Mutating a minibinder against an Akkermansia Panacea domain protein

The target is the antitoxin SocA-like Panacea domain-containing protein from Akkermansia.

Target sequence: MPGTCRIPHSHLPIPTARALELQADLVLRNTCGHFIMEATHFSMANSTTTQKLCNWFIQQANAKGLVLTPVKLNHLVILADWWHLHRTGGFLINERVEAWPSGPVLPSIYHEYKDQPPYSSIEHPSRRQPPLEEETDIIPFLEHIWNVYGKYTAQQLGRINTAPSSPWKQSQGRHEQAHRQQITEEHVQAYFKSLAG

Starting minibinder sequence: ENYEELVSKLSDQEKIELFQLAAENEAFKGNRPLQFEIFYIIELLQKLQREKRESGGSDSKKIRRLEALIRRVIREVLEAMQEHLERLAQ

Folding the sequences together gives this model.
């Protein structure tokens, strides 16, 4: 059976027999060609504004005493938007990410913080927008984005978002020019397809 | 009788163990979007455990909402795992 990989036992504590049986069954039953692509209740209109996401990330960084520069914030919000598209089929925010020469940019973030020193941490959420609603399913997703990406510097996130397979690079075609064109759903979906191997 | 139903019968801790094993499985390590989803569901389950401890284990709107989200994400992760394994079998 090609591609059959039994889940190896690792250094982790021994799982319960029930968990082991179910994990093994999931792996071994890959011979059935039936894929269930149906989602009953996902992709409900789970969208928000750029500034609500910004305020949430600023609050997280402040609560943890961590530096959050405008450039890092830009990339975190972009990653949240792109992963949300991948997971749900819909963008998280209505604002479109643009391909600027230095990388992907949300113009509203650039304009909001352009008068701040670029290497200084953002101290306060914007007062022009209400906070992100606490009862939304978006918050656990943003926590995961933070857990995955919050440890990186702005420079590292920039390298991730300008990598050869990135939506930013794909938006430029073979001419390698960034004209502030919108980075489309198609560019983002192609990126995630390439990451699946 | 489907994998979603079978997983729903596991305790929260058993679910965490299941997905931790999946994260370590070589069959799934090469699929970065799938790895993202597996760690996402592990984090949600750990969050649920914390919320239940902090509320004394009682039923609350916050816990019920998180449980509903977890059911959706588990379905999505199991589907993605199945799709990935089918791709490997080609």
């Amino acid at each position: 059976m090609p591609g059959t990989c039994r889940i190896p036992h690792s250094h982790l504590p021994i799982p319960t027999a029930r968990a082991l049986e179910l994990q093994a069954d999931l792996v071994l039953r890959n011979t059935c060609g039936h894929f269930i692509m149906e989602a009953t209740h996902f992709s409900m209109a789970n969208s928000t504004t750029t500034q609500k996401l910004c305020n949430w990330f600023i609050q997280q960084a402040n609560a943890k005493g961590l530096v959050l520069t405008p450039v890092k914030l830009n990339h975190l919000v972009i990653l949240a938007d792109w992963w949300h598209l991948h997971r749900t089929g819909g963008f998280l925010i209505n604002e479109r990410v643009e391909a600027w020469p230095s990388g992907p940019v949300l113009p509203s973030i650039y304009h909001e913080y352009k008068d701040q020193p670029p290497y200084s941490s953002i101290e306060h959420p914007s007062r022009r927008q209400p906070p992100l609603e606490e009862e939304t399913d978006i918050i656990p997703f943003l926590e995961h984005i933070w857990n995955v990406y919050g440890k990186y510097t702005a420079q590292q996130l920039g390298r991730i978002n300008t990598a050869p397979s990135s939506p930013w690079k794909q938006s430029q075609g073979r001419h390698e020019q960034a004209h502030r064109q919108q980075i489309t759903e198609e560019h983002v979906q192609a990126y995630f397809k390439s990451l699946a191997g | 009788e489907n994998y979603e139903e079978l997983v729903s019968k596991l305790s929260d801790q058993e679910k965490i163990e299941l997905f931790q094993l999946a994260a370590e499985n070589e069959a799934f390590k090469g699929n970065r979007p799938l790895q993202f989803e597996i760690f996402y569901i592990i984090e949600l389950l750990q969050k649920l455990q914390r919320e239940k401890r902090e509320s004394g284990g009682s039923d609350s709107k916050k816990i019920r909402r998180l449980e509903a989200l977890i059911r959706r994400v588990i379905r999505e992760v199991l589907e993605a795992m199945q799709e990935h394994l089918e791709r490997l079998a080609q």

All structures and outcomes here are computed predictions, untested by experiment.

The first mutation, F to N at position 39, likely leaves the binder neither tighter nor looser than the starting design. F39 sits on the binder's third helix and only grazes the target's H144, and N39 does the same. With so little contact, there seems to be little at stake in trading an aromatic ring for a small polar amide. F39 stays.

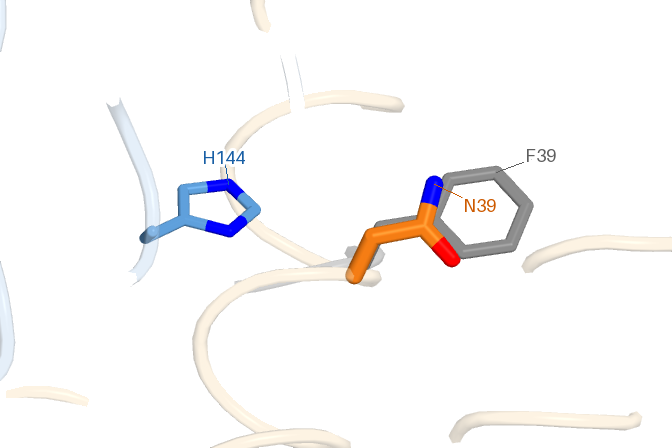
F to N at position 39 beside the target's H144, with the old side chain in gray, the new one in orange and the target's residue in blue. In every panel, a dashed line is a polar contact in that particular model; the description keeps to bonds found in a majority of the models.

With F to L at position 36, affinity is estimated to be far lower than that of the starting design. F36, also on the third helix, nestles against the target's W83, F141, H144, I145 and V148, and its backbone hydrogen bonds to H144. With leucine, the binder cannot be placed reliably on the target. Leucine is hydrophobic too, but it probably cannot cover this largely aromatic patch as a broad, flat ring does. F36 is kept.

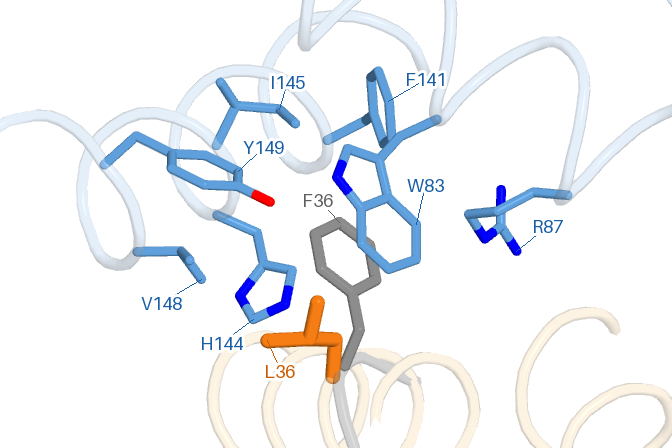
F to L at position 36, laid onto the earlier pose among target residues including W83, F141, H144 and I145.

Next to the starting design, the variant with L to K at position 6 is predicted to bind better. L6, on the binder's first helix, rests against the target's L22. Lysine preserves that contact and adds a salt bridge to the target's D25. It plausibly suits this spot because it offers a greasy stem to one neighbor and a positive tip to the other. This becomes the best design so far.

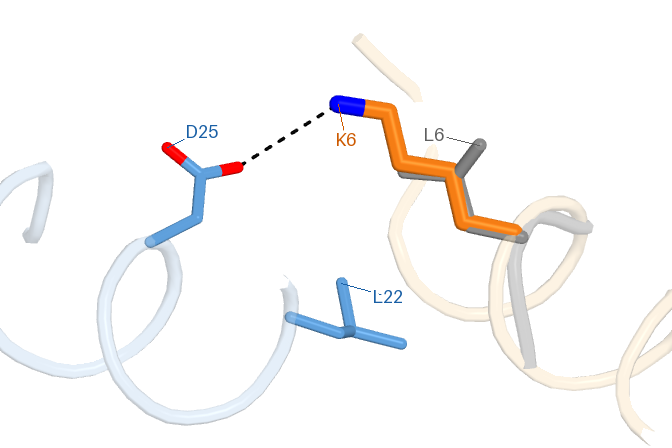
L to K at position 6, with the target's L22 and D25.

With F to H at position 36, the binder is expected to grip the target far worse than the best design so far. Where phenylalanine lies against the target's W83, F141 and their neighbors, histidine yields no trustworthy bound structure. Its ring is flat but smaller and more polar, which suggests that flatness alone does not satisfy this hydrophobic patch. The mutation is dropped.

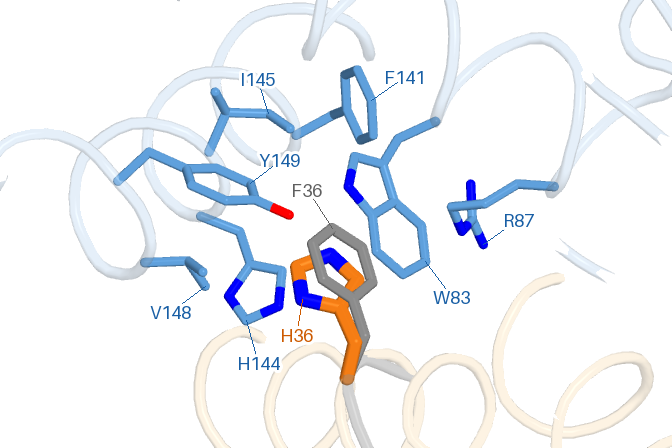
F to H at position 36, laid onto the earlier pose among target residues including W83, F141, I145 and V148.

Swap R to W at position 65 and the modelled binding ends up about the same as that of the best design so far. R65, on the binder's fourth helix, lies against E135 in a target loop, forming a salt bridge and a hydrogen bond to its backbone. Tryptophan gives up those polar bonds and spreads over the target's E135, T136, D137 and P140, while the binder's Y3 stops packing against the target's L22 and D25. The gains and losses may simply cancel, and R65 stays.

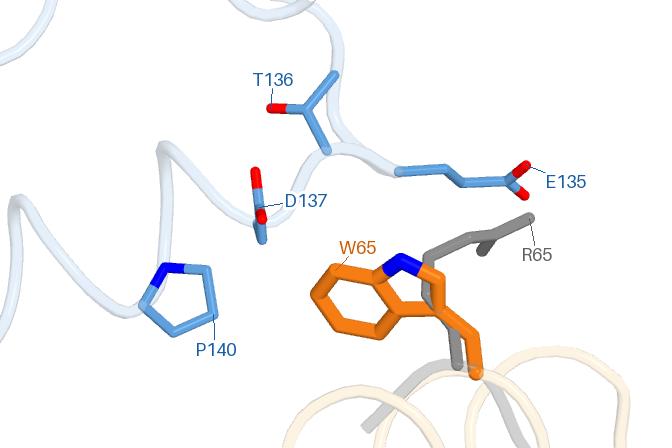
R to W at position 65, with the target's E135, T136, D137 and P140.

F to Y at position 36 likely makes a far looser binder than the best design so far. Y36 holds no lasting contact with the target, and the binder shifts. Its N31 and R32 lose their hold on the target's A196 and L195, which now meet the binder's K6 instead. Tyrosine adds only a hydroxyl, so the patch around the target's W83 and F141 may lack room or a bonding partner for that group. Together with leucine and histidine, this points to a close fit for phenylalanine, which remains.

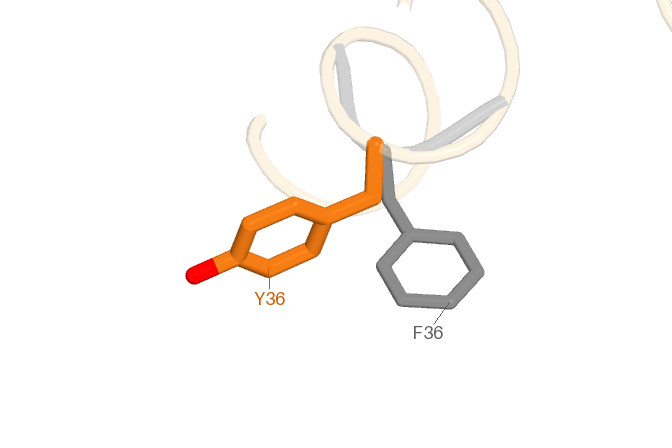
F to Y at position 36, with the old binder laid onto the new pose and no target residue near enough to draw.

For the variant with E to F at position 43, affinity is estimated to be higher than that of the best design so far. E43, on the binder's third helix, hydrogen bonds to the target's H144 and N147. Phenylalanine instead lies against the target's P140, E143 and H144. The binder's Y40 also gains hydrogen bonds with the target's F141 and H144, though its L21 loses contact with the target's Q23. Covering this helical surface with a ring may be worth more than polar bonds for which water competes. F43 is carried forward with K6.

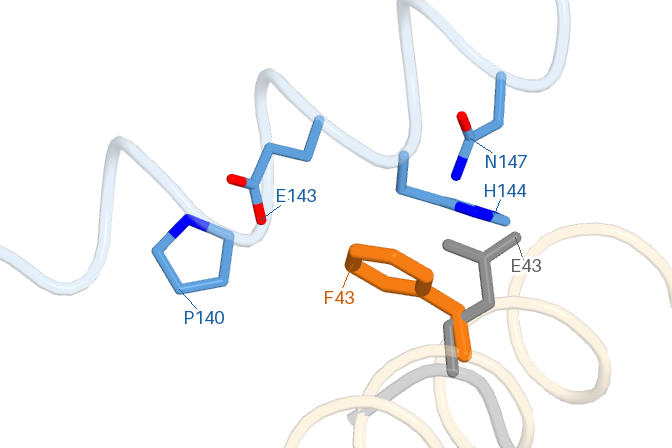
E to F at position 43, with the target's P140, E143, H144 and N147.

Compared with the best design so far, the variant with L to K at position 44 is predicted to bind far worse. L44, on the third helix, only brushes the target's P140, yet lysine leaves the binder without a dependable pose. That faint contact does not explain so large a drop. Leucine may help support the binder's own helices in a place where a charge is costly. L44 is retained.

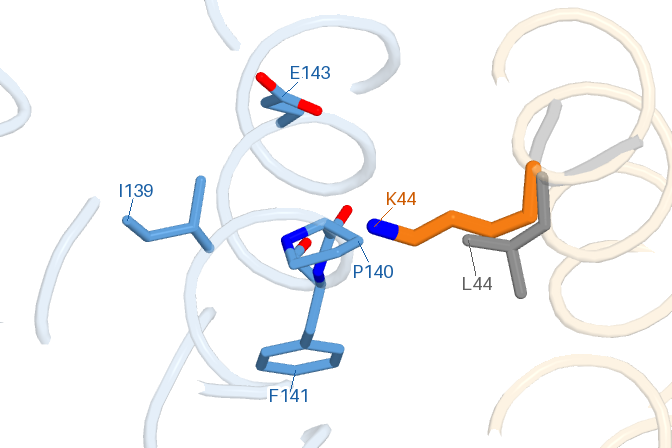
L to K at position 44, laid onto the earlier pose near the target's I139, P140, F141 and E143.

With V in place of L at position 44, the binder's computed grip is worse than that of the best design so far. Valine skims the target's P140 just as leucine does. Elsewhere, the binder's F43 comes away from the target's H144, while its Q82 picks up the target's F35. Valine is nonpolar but shorter and less comfortable in a helix, so a milder loss than with lysine would fit a supporting role for this position. Leucine stays.

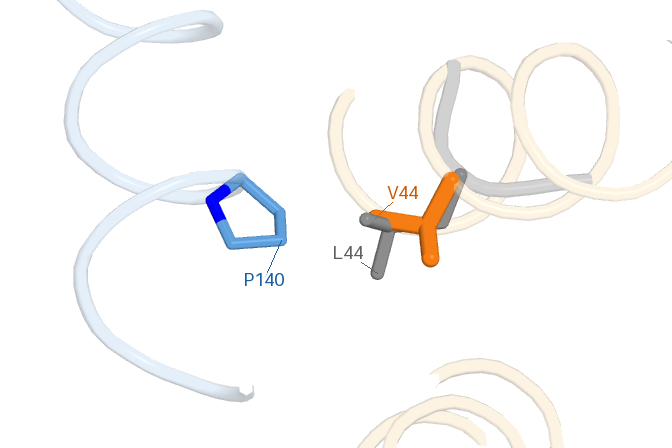
L to V at position 44 near the target's P140, with the old binder laid onto the new pose.

Change Y to H at position 40 and the result is predicted to be a far weaker binder than the best design so far. Y40, a helical turn from F36, presses against the target's R87, F141 and H144. Its hydroxyl bonds to the backbone of F141, and its own backbone bonds to H144. Histidine keeps no stable target contact, the pose moves, and the binder's N31 and R32 let go of the target's A196 and L195. The shorter side chain probably cannot supply the same reach and packing, and it is not kept.

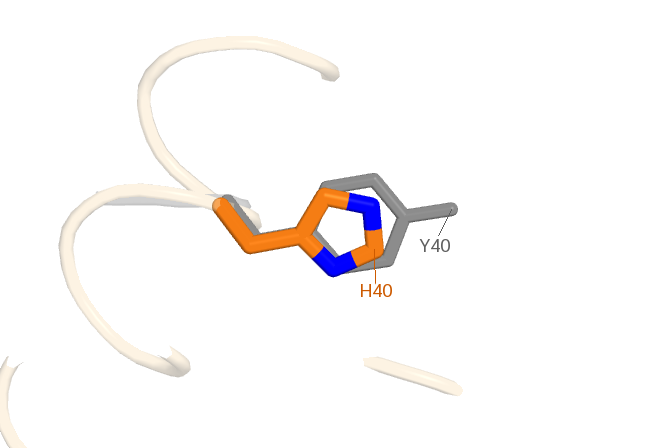
Y to H at position 40, with the old binder laid onto the new pose and no target residue near enough to draw.

Y to T at position 40 likely makes the binder far looser than the best design so far. No reliable complex emerges with threonine. It has a hydroxyl, but presumably holds it too close to the helix to reach the target's F141, and it has no ring to lay against the target's R87 and H144. Y40 remains.

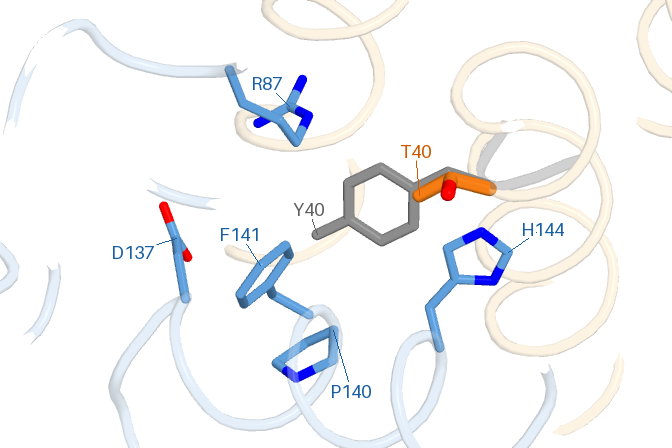
Y to T at position 40, laid onto the earlier pose near the target's R87, D137, P140, F141 and H144.

The affinity of the variant with E to D at position 37 is estimated to be far lower than that of the best design so far. E37, on the binder's third helix, leans on the target's R87 and forms a salt bridge with it. The shorter aspartate keeps the bridge, loses the packing and adds a hydrogen bond to the target's H86. Meanwhile, the binder's F43 loses contact with the target's H144. These modest changes do not readily account for the size of the loss, and the variant is set aside.

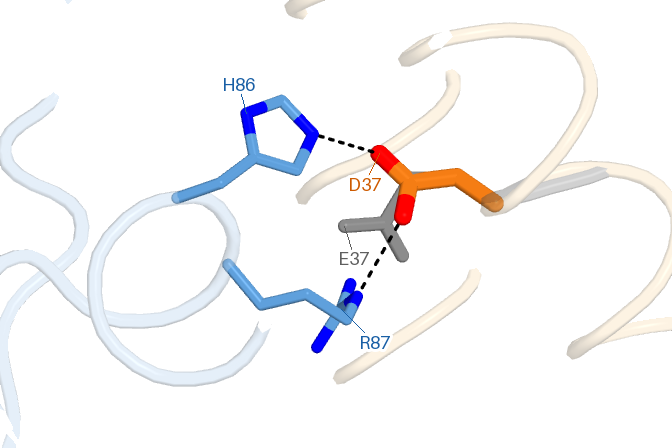
E to D at position 37 beside the target's H86 and R87, with the old binder laid onto the new pose.

Next to the best design so far, the variant with K to R at position 47 is expected to bind worse. K47, farther along the third helix, touches the target's P140 and makes a salt bridge with its E143. Arginine preserves only the bridge. The charge is unchanged, so lysine's slimmer shape may be what fits better here. K47 is kept.

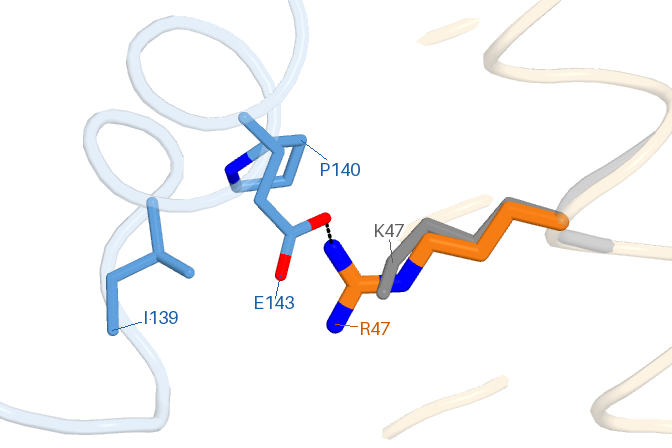
K to R at position 47 near the target's I139, P140 and E143, with the old binder laid onto the new pose.

With Y to N at position 3, the binder is predicted to grip the target better than the best design so far. By this stage Y3, on the first helix, has no consistent contact with the target. Asparagine settles against the target's L26, and the binder's L18 and L21 gain contacts with the target's L26 and Q23, respectively. A smaller side chain may let this part of the binder sit more comfortably. N3 joins K6 and F43.

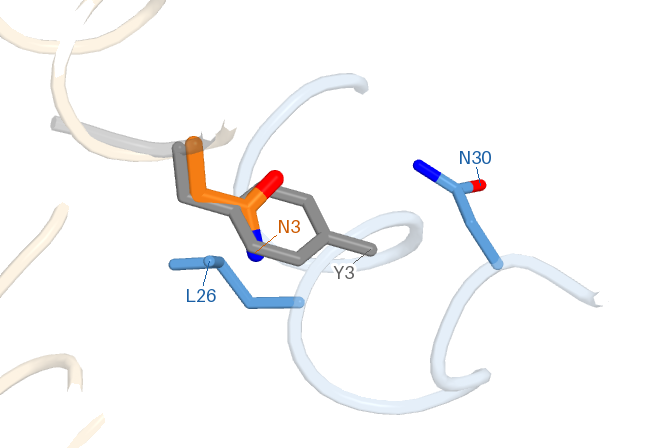
Y to N at position 3 near the target's L26 and N30, with the old binder laid onto the new pose.

Swap G to L at position 30 and the computed binding ends up much like that of the best design so far. This binder loop position lies just at the edge of the target's L195 and A196 with either residue, so the added hydrophobic bulk apparently finds little to cover. A hydrogen bond from the binder's E17 to the target's T16 disappears at no evident cost. G30 stays.

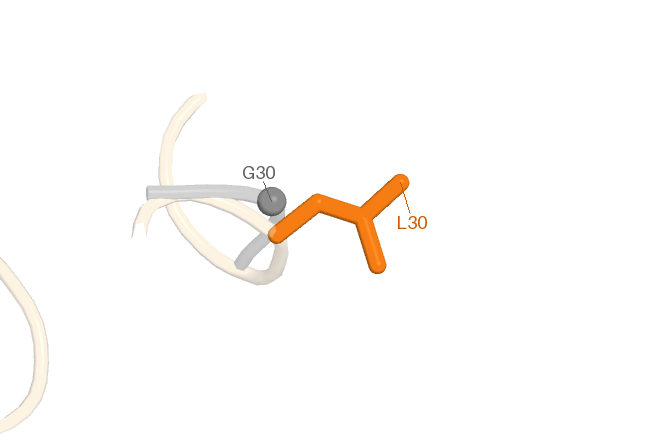
G to L at position 30, with no target residue near enough to draw.

E to D at position 37, now tried with N3 present, likely makes a tighter binder than the best design so far. Aspartate keeps both the salt bridge and the packing that glutamate has with the target's R87, and it also touches and hydrogen bonds to the target's H86. The pose shifts, bringing the binder's F36 against R87. The binder's K6 loses its bridge to the target's D25, and its L10 leaves the target's R18 and L22. The same mutation fares far worse alongside Y3, so its value depends on the rest of the binder, perhaps because the shorter acid helps only when the binder can reseat around it. D37 is carried forward.

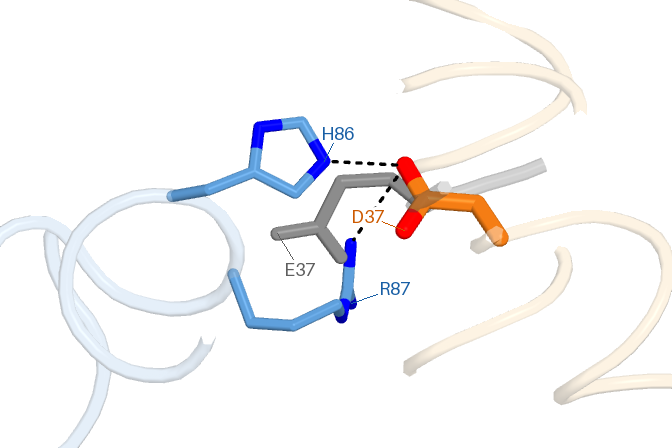
E to D at position 37, with the target's H86 and R87.

For N to F at position 3, affinity is estimated to be lower than that of the best design so far. N3 now makes only glancing contact with the target's L26, whereas phenylalanine lies across the target's L22, D25, L26 and R29. The pose shifts, and the binder's K9 and L10 return to the target's R18. These added contacts do not explain the loss. As with tyrosine, a large ring here may favor a seating that suits the rest of the interface less well. N3 is kept.

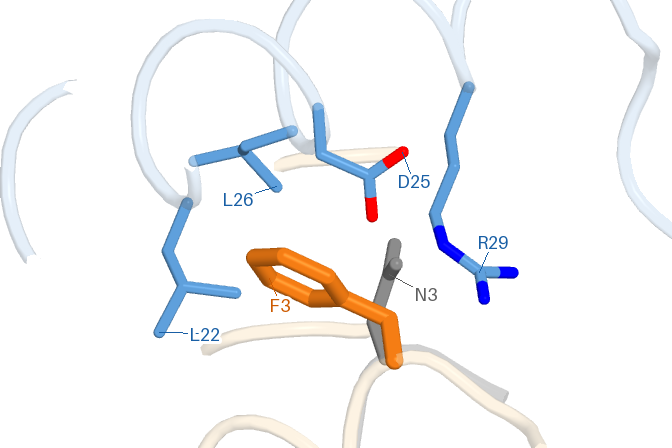
N to F at position 3 near the target's L22, D25, L26 and R29, with the old binder laid onto the new pose.

The best design overall combines Y to N at position 3, L to K at position 6, E to D at position 37 and E to F at position 43. It is predicted to bind far better than the starting design, and its interface is modelled with confidence.

Final sequence: ENNEEKVSKLSDQEKIELFQLAAENEAFKGNRPLQFDIFYIIFLLQKLQREKRESGGSDSKKIRRLEALIRRVIREVLEAMQEHLERLAQ

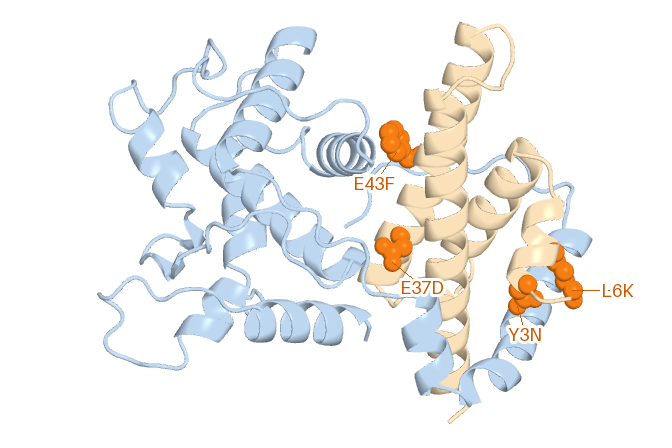
The whole final complex, with the target in pale blue, the binder in pale orange and the side chains that differ from the start as orange spheres.

For this target, the predictions favor a row of aromatic side chains on the binder's third helix. Position 36 wants phenylalanine for the hydrophobic patch around the target's W83, F141 and I145. Position 40 wants tyrosine, with its ring against the target's F141 and H144 and its hydroxyl reaching the backbone of F141. Position 43 does better with phenylalanine than glutamate beside the target's P140 and E143. Nearby, the binder's N31, R32 and P33 hold the target around L195 and A196.

Around that core, the favored design matches charges. The binder's D37 and E76 pair with the target's R87, its K47 with the target's E143, and its R72 with the target's D137. Aspartate at position 37 is favored with asparagine at position 3, but not with tyrosine there. Lysine at position 6 helps when introduced, although its salt bridge does not survive in the final pose. Positions 30, 39 and 65 tolerate the replacements tried.

The predictions argue against smaller or more polar residues at position 36, shorter ones at 40, lysine or valine at 44, arginine at 47 and large rings at 3, even where a ring adds contacts.